The binder, a nanobody, covers a largely helical face of a nuclear transport factor 2 family protein from an Acidobacteriota bacterium. The face combines a hydrophobic patch with polar and acidic flanks.

Target sequence: MNEQENTKLVKRVYELFKSGDVEGFLNMFSDDVSWETPKVENTPFNGKISGKENLVNWITAYSEAEEMTVFEQDEFIAQGDKVVMLGHCETRTKVTNKNFATNLVHIIPLKTAKLRDFSNFSTPLPLKKPTLRHKLRKFQ

Starting binder sequence: QVQLVESGGGLVQAGGSLRLSCAASGSFVGFKTRGWYRQAPGKQRELVAAIDALGRTNYADSVKGRFTLSRDNAKNTVYLQMNSLKPEDTAVYYCNVGRRGDYWGQGTQVTVSS

Predicted complex (target, then binder):
């Protein structure tokens, strides 16, 4: 498969996910899909997930605990049978009402026009810096 | 952010039927649990029916066999088909997306006359 076609398939996955088309989203994956995410402290959302039903259960649990207010795919890099998505999100944890932002890296191998594996990597971002007025006294 | 538009309430005779609709907009709605709660005067708000992302449904015992919750994911809409209505079904019905502390509709009045 060429890299441009792979990129189009991956972009469709994000469109289906964001629209909530659960059936369309799941049809983009192989039955033995493996989904890997970083650990998120004080949540059950960590580790590796196998299979479509477990993937949806995880996404549902995540969406019940977190309110994702920003989810943007900023860049796609395709090479061979892999697509790498560079993006970012902002979320609010519902229990604590705290916000955070993170950069995202998704590594998505494709096999026979389907996604087989999905790896999520994230790095926290500050949502907003305090102003210098809050940090500084008159002479610093 | 999730916005909710409810419709379908009204006045009906006992034994009749009504169909409630809740259209939602916003990211990830189809992956959230969606459903209906109701509140009769002087009572606490209670769950009526809920449907999860896999289409699995949960019903209050008082409505099992009479009410059916369904969804149309292309429209981000859930429907509550209410059959064999009884006067005790009279309440304000609220659409809910997500869990406690999440998005609620304004409520739609359902009144079942004897």
């Amino acid at each position: 498969m060429n890299e441009q076609e792979n990129t189009k398939l991956v972009k469709r996955v994000y469109e289906l996910f964001k629209s909530g088309d659960v059936e369309g989203f799941l049809n983009m994956f192989s039955d033995d899909v493996s989904w890997e995410t970083p650990k998120v402290e004080n949540t059950p959302f960590n580790g590796k997930i196998s299979g479509k039903e477990n993937l949806v259960n995880w996404i549902t649990a995540y969406s019940e605990a977190e309110e994702m207010t920003v989810f943007e795919q900023d860049e796609f890099i395709a090479q061979g049978d892999k697509v790498v998505m560079l993006g970012h999100c902002e979320t609010r944890t519902k229990v604590t009402n705290k916000n955070f932002a993170t950069n995202l890296v998704h590594i998505i191998p494709l096999k026979t026009a389907k996604l087989r594996d999905f790896s999520n990597f994230s790095t926290p971002l500050p949502l907003k810096k305090p102003t210098l007025r809050h940090k500084l006294r008159k002479f610093q | 952010q999730v916005q909710l538009v409810e419709s379908g309430g009204g006045l009906v005779q006992a034994g009749g039927s009504l169909r409630l609709s809740c259209a939602a907009s916003g990211s990830f709605v189809g992956f959230k649990t969606r459903g209906w709660y109701r509140q009769a005067p002087g009572k606490q708000r209670e769950l009526v029916a809920a449907i999860d992302a896999l289409g699995r449904t949960n019903y209050a015992d008082s409505v099992k066999g009479r009410f059916t919750l369904s969804r149309d994911n292309a429209k981000n809409t859930v429907y509550l088909q209410m059959n064999s209505l009884k006067p005790e079904d009279t309440a304000v019905y609220y659409c809910n997306v997500g869990r406690r502390g999440d998005y609620w509709g304004q409520g739609t009045q359902v009144t079942v006359s004897s």

The patch comprises the target's F17, V22, F25, V56 and I59, with E53 to one side and E64, E66, E67 and K94 to the other. Residues are numbered sequentially along each chain rather than by an antibody scheme, and all substitutions are in the binder. Structures and binding changes alike come from computation, not from laboratory measurement.

## Step 1: F28K and R100V

After F28K and R100V, the binder likely binds tighter, and this variant becomes the current lead. In CDR1, F28 lies against the target's F17, K18, M68 and F71, with a backbone hydrogen bond to K18, whereas K28 rests on the target's S19 and G20. The binder's F31 gains contact with the target's V56. Position 100, in CDR3, makes no persistent contact before or after, and the benefit cannot be assigned to either substitution.

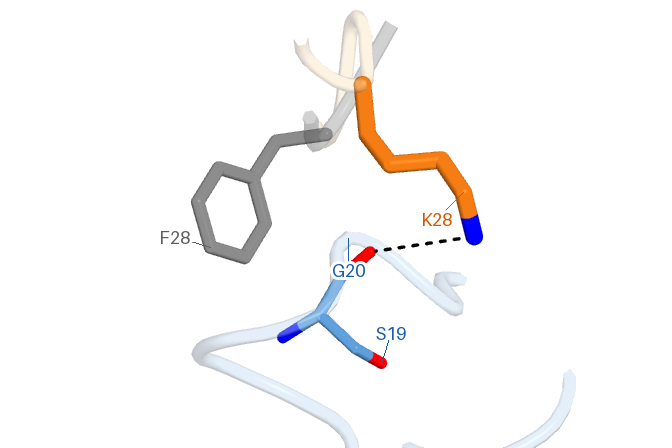
F28K beside the target's S19 and G20, with the old binder laid onto the new pose; the old side chain is gray, the new one orange and target residues blue. Only one of the repeated predictions is pictured each time, with dashes for its possible hydrogen bonds; some don't hold up in repeat predictions, and the text doesn't count them.

## Step 2: K28T and L54S

With K28T and L54S, the binder appears in the model to bind much less tightly. No reliable binding arrangement emerges. In the current lead, K28 meets the target's S19 and G20, while L54 in CDR2 leans on the target's E53 and V56. Both replacements are shorter and may fail to reach these partners.

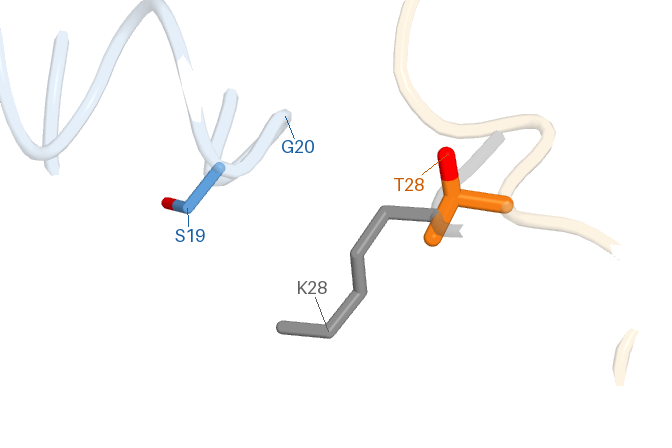
K28T with the target's S19 and G20.

## Step 3: L54M and R56Y

With L54M and R56Y introduced, the predicted affinity falls. M54 keeps the leucine's contacts with the target's E53 and V56. The binder's R56, however, forms a salt bridge with the target's E53 and a hydrogen bond to its N57, and tyrosine retains only a hydrogen bond to E53. Losing the charge pair is a plausible cause, although the methionine may contribute.

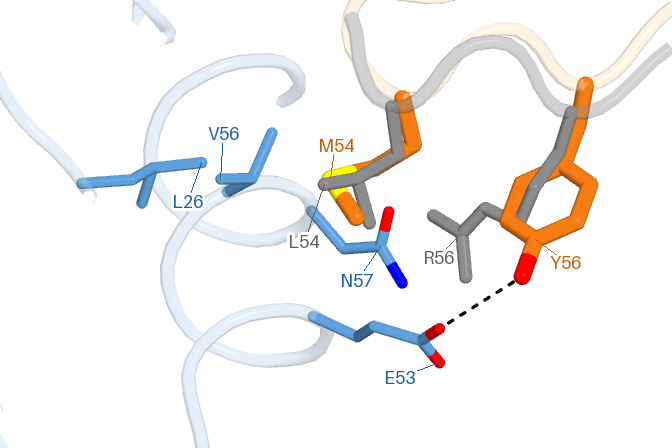
L54M and R56Y near the target's L26, E53, V56 and N57.

## Step 4: G30F and F31L

The G30F and F31L variant is set against the current lead, and its computed binding is far inferior. The model cannot place it with confidence. The binder's G30 only grazes the target's G20 and V22, while F31 sits among the target's F17, V22, F25, V56 and I59. Leucine may fill this patch less completely, or a ring at position 30 may crowd its rim.

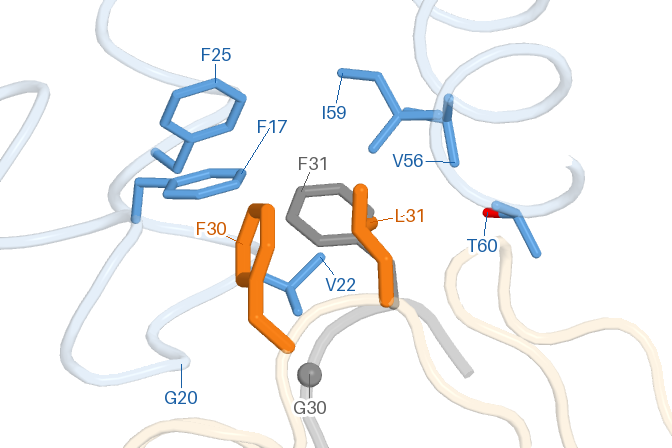
G30F and F31L with the target's F17, G20, V22, F25, V56, I59 and T60.

## Step 5: G30I and R56Y

Provided G30I and R56Y are present, the binder's hold is expected to loosen sharply. No dependable complex is obtained. Tyrosine again removes the charge that pairs with the target's E53, but the drop exceeds that in step 3. This casts suspicion on isoleucine, which adds bulk beside the target's G20 and V22 and restricts a backbone that glycine leaves flexible.

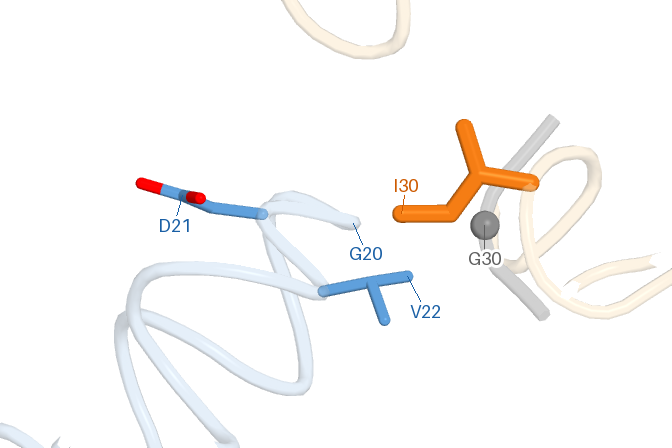
G30I next to the target's G20, D21 and V22.

## Step 6: L54M and G98L

After L54M and G98L, the binder likely binds far more loosely. Its position on the target becomes uncertain. Since M54 preserves contact with the target's E53 and V56 in step 3, the leucine in CDR3 is the likelier cause. It replaces a glycine that skims the target's E64, and it offers that carboxylate no polar partner.

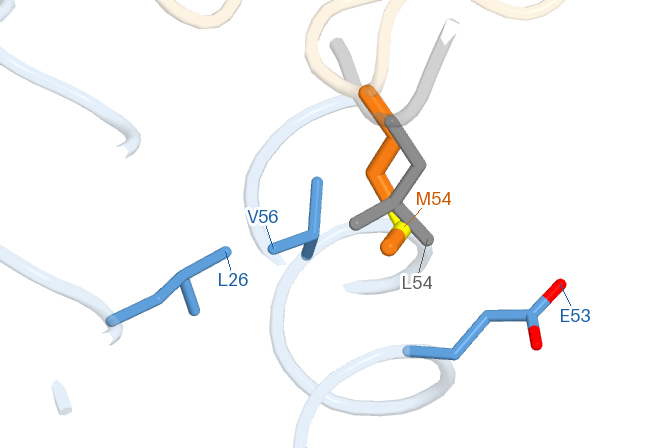
L54M with the target's L26, E53 and V56.

## Step 7: K32N and G98K

With K32N and G98K, the modelled binder appears to bind more tightly, and both are carried forward. The binder's K32 hydrogen-bonds to the backbone of the target's S63 but lies near the like-charged target residue K94. N32 still bonds to S63, without that repulsion. K98 settles against the target's E64, where a positive charge should be welcome, although no salt bridge is seen. Either change could account for the gain.

The binder's V100 now reaches the target's E66 and E67, and F31 trades the target's V56 for G20. The binder's R99 stops resting on E64, and its D102 loses a salt bridge to the target's K94.

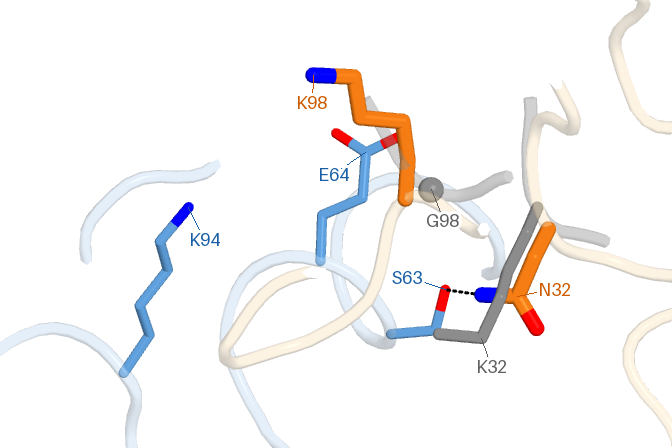
K32N and G98K with the target's S63, E64 and K94.

## Step 8: A53I and V100T

With A53I and V100T introduced, the predicted affinity drops steeply. The variant has no trustworthy docked structure. The binder's A53 lightly touches the target's V22, V56 and T60, where isoleucine may not fit. V100 lies along the target's E66, E67 and K94, and threonine, though similar in shape, replaces a methyl group with a hydroxyl that may suit their aliphatic stems less well.

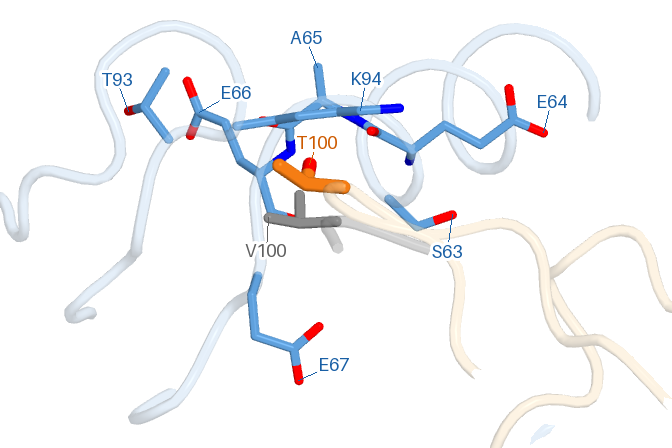
V100T, laid onto the earlier design's pose, with the target's E66, E67, K94 and neighbouring residues.

## Step 9: V100K and Y103F

The V100K and Y103F variant is compared with the current lead, and its predicted binding is much poorer. K100 gives up the valine's contacts with the target's E66, E67 and K94 and merely brushes E64. F103 loses the tyrosine's faint contact with the target's E67 and R92.

The binder's F31, R56 and K98 also lose contacts with the target's G20, N57 and E64, respectively, while its R71 gains a salt bridge to the target's E23. These scattered changes suggest that the whole binder shifts, perhaps because lysine fits poorly near the target's K94.

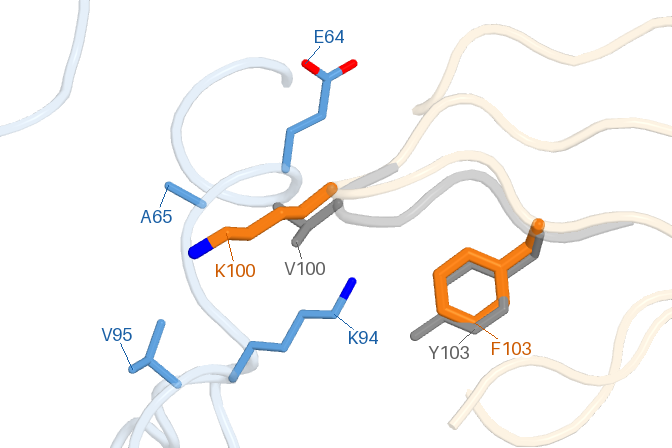
V100K and Y103F, with the old binder laid onto the new pose, near the target's E64, A65, K94 and V95.

## Step 10: F31Y and L54F

Provided F31Y and L54F are present, the binder's predicted hold weakens greatly. The model settles on no convincing arrangement. Tyrosine would bring a hydroxyl into the target's nonpolar patch around F17, F25 and I59, possibly without a bonding partner. Phenylalanine at position 54 may also be too bulky beside the target's E53 and V56.

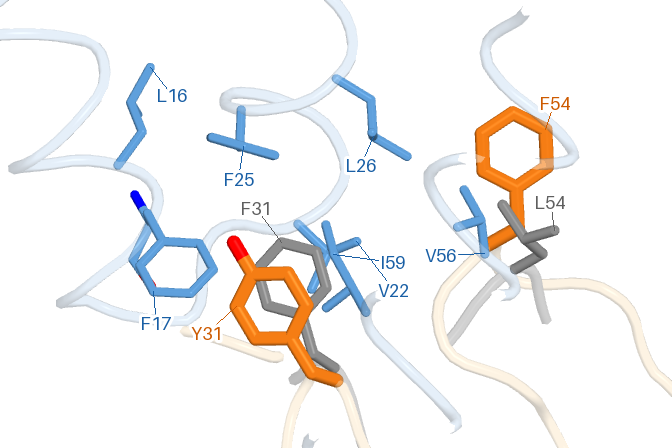
F31Y and L54F with the target's F17, V22, F25, L26, V56 and I59.

## Step 11: F31M and Y103R

After F31M and Y103R, the binder likely binds much more weakly. Its placement is again unresolved. Methionine is hydrophobic but lacks the flat, rigid ring that F31 presents to the target's F17 and F25. Because Y103 has only marginal contact with the target's E67 and R92, position 31 is the stronger suspect, though arginine beside R92 could also be unfavorable.

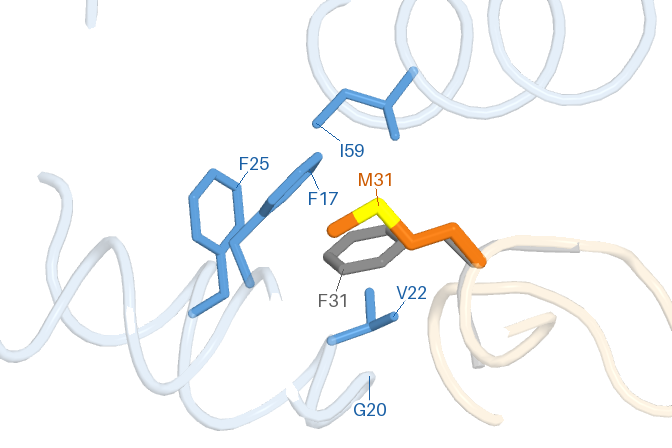
F31M with the target's F17, G20, V22, F25 and I59.

## Step 12: N32F and T33Y

With N32F and T33Y, the binder appears, by prediction, to bind far less tightly. No credible complex results. Phenylalanine cannot reproduce the side-chain hydrogen bonding of N32, which engages the target's S63, and tyrosine replaces a small residue just within reach of the target's T60 and E64. Adjacent rings probably crowd this polar stretch of helix.

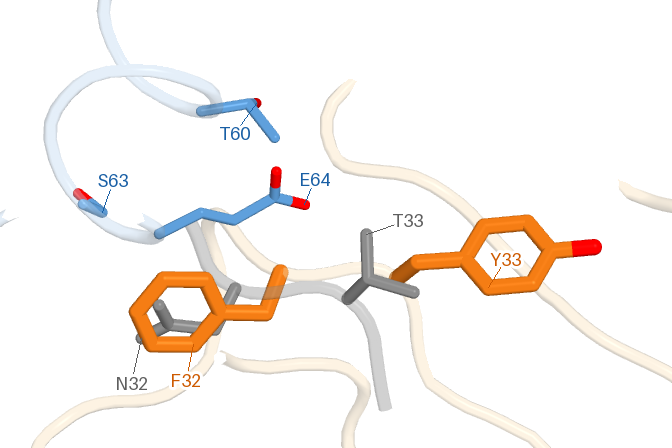
N32F and T33Y with the target's T60, S63 and E64.

## Step 13: A53F and K98G

With A53F and K98G introduced, the computed affinity falls heavily. The binding geometry is left uncertain. Glycine removes the lysine's contact with the target's E64, yet earlier leads dock with glycine here. As in step 8, a larger residue at position 53 may therefore be colliding with the target's V22, V56 and T60, although neither step tests it alone.

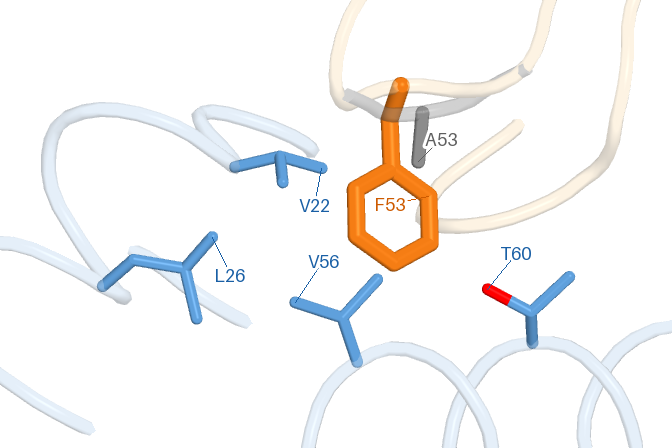
A53F with the target's V22, L26, V56 and T60.

## Step 14: F31W

The F31W variant is set against the current lead, and its predicted binding is superior, so it takes over as lead. Tryptophan keeps the phenylalanine's contacts with the target's F17, V22, F25 and I59 and its backbone hydrogen bond to T60. It exchanges contact with the target's G20 for V56 and adds a hydrogen bond to the backbone of F17.

Here the gain belongs to a single substitution. The indole probably covers more of the patch while giving its NH a partner, a combination that leucine, methionine and tyrosine do not appear to offer.

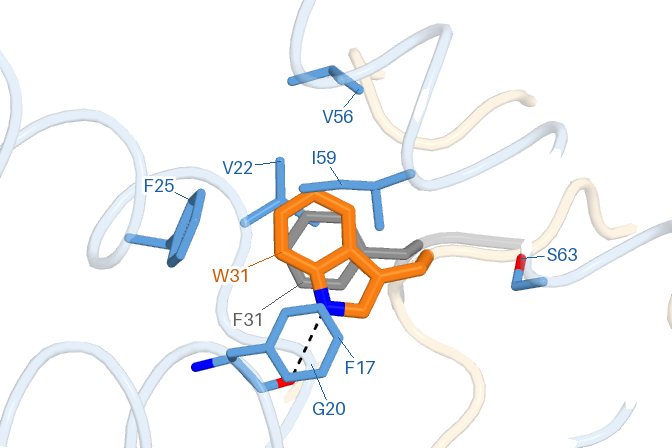
F31W with the target's F17, G20, V22, F25, V56, I59 and S63.

## Step 15: V29I and R34M

Provided V29I and R34M are present, the binder's hold is expected to tighten, and both join the current lead. Neither CDR1 position makes a lasting target contact before or after. Hydrogen bonds from the binder's Q1 to the target's E67 and from its T33 to the target's E64 actually disappear. The contacts do not explain the gain, which may reflect better internal support for the loop.

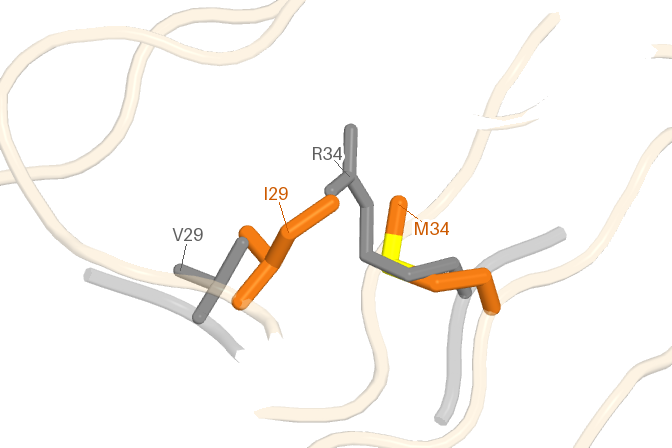
V29I and R34M, with no target residue close enough to be drawn.

## Step 16: Y103L

After Y103L, the binder likely binds about as before, and tyrosine is retained. Leucine loses the slight contact with the target's E67, while the binder's R99 gains a salt bridge to that residue and V100 comes to rest against it. The ring at position 103 thus seems to contribute little.

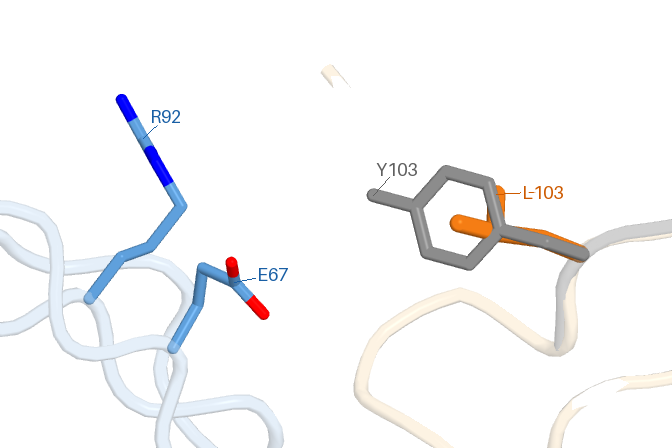
Y103L with the target's E67 and R92.

## Step 17: K28R and T33E

With K28R and T33E, the binder appears in the model to bind less tightly, and neither is kept. R28 preserves the lysine's contact with the target's S19 and adds a hydrogen bond to its backbone. E33 still grazes the target's T60 but no longer reaches E64. Repulsion between the binder's new glutamate and E64 may outweigh the added bond, though the substitutions are not tested separately.

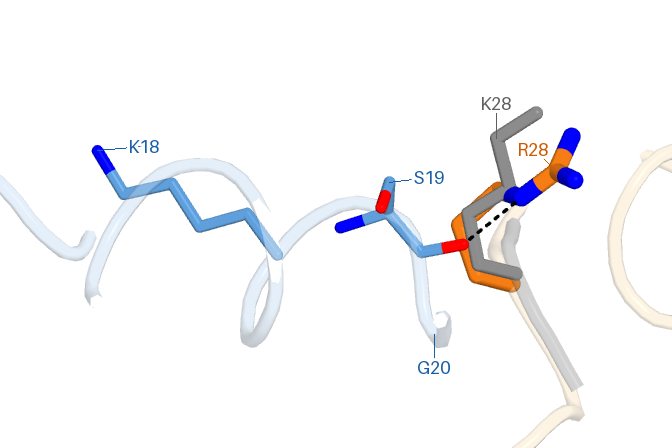
K28R with the target's K18, S19 and G20.

## The final design and the target's preferences

The best design overall comes from step 15 and carries F28K, V29I, F31W, K32N, R34M, G98K and R100V. It is predicted to bind far better than the starting binder, with a confidently modelled interface.

Final binder sequence: QVQLVESGGGLVQAGGSLRLSCAASGSKIGWNTMGWYRQAPGKQRELVAAIDALGRTNYADSVKGRFTLSRDNAKNTVYLQMNSLKPEDTAVYYCNVKRVGDYWGQGTQVTVSS

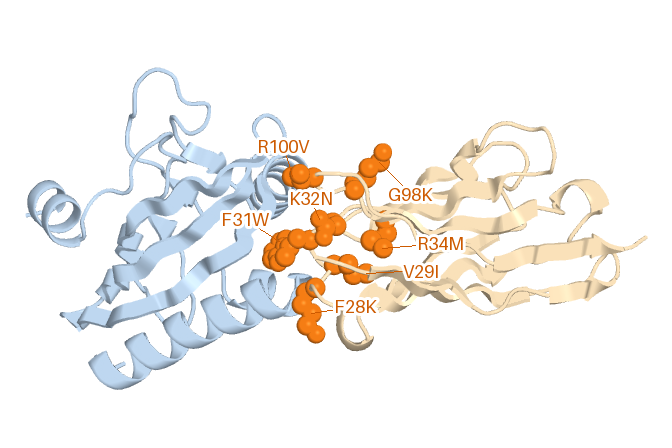
The whole final complex, with the target pale blue, the binder pale orange and side chains that differ from the start shown as orange spheres.

The predictions favor a large aromatic anchor at binder position 31, with tryptophan covering the target's F17, V22, F25, V56 and I59 and bonding to the F17 backbone. On one flank they favor leucine at 54 against the target's E53 and V56, and arginine at 56 to engage E53 and N57. On the other they favor a neutral hydrogen-bonding residue at 32 for the target's S63, lysine at 98 against E64, and valine at 100 against A65, E66 and K94. Lysine at 28 rests on the target's S19 at the edge.

The predictions disfavor bulk at binder positions 30, 33 and 53, a nonaromatic residue at 31, and like charges facing the target's E64 or K94. These cautions rest on paired substitutions and are less certain than the preference for tryptophan.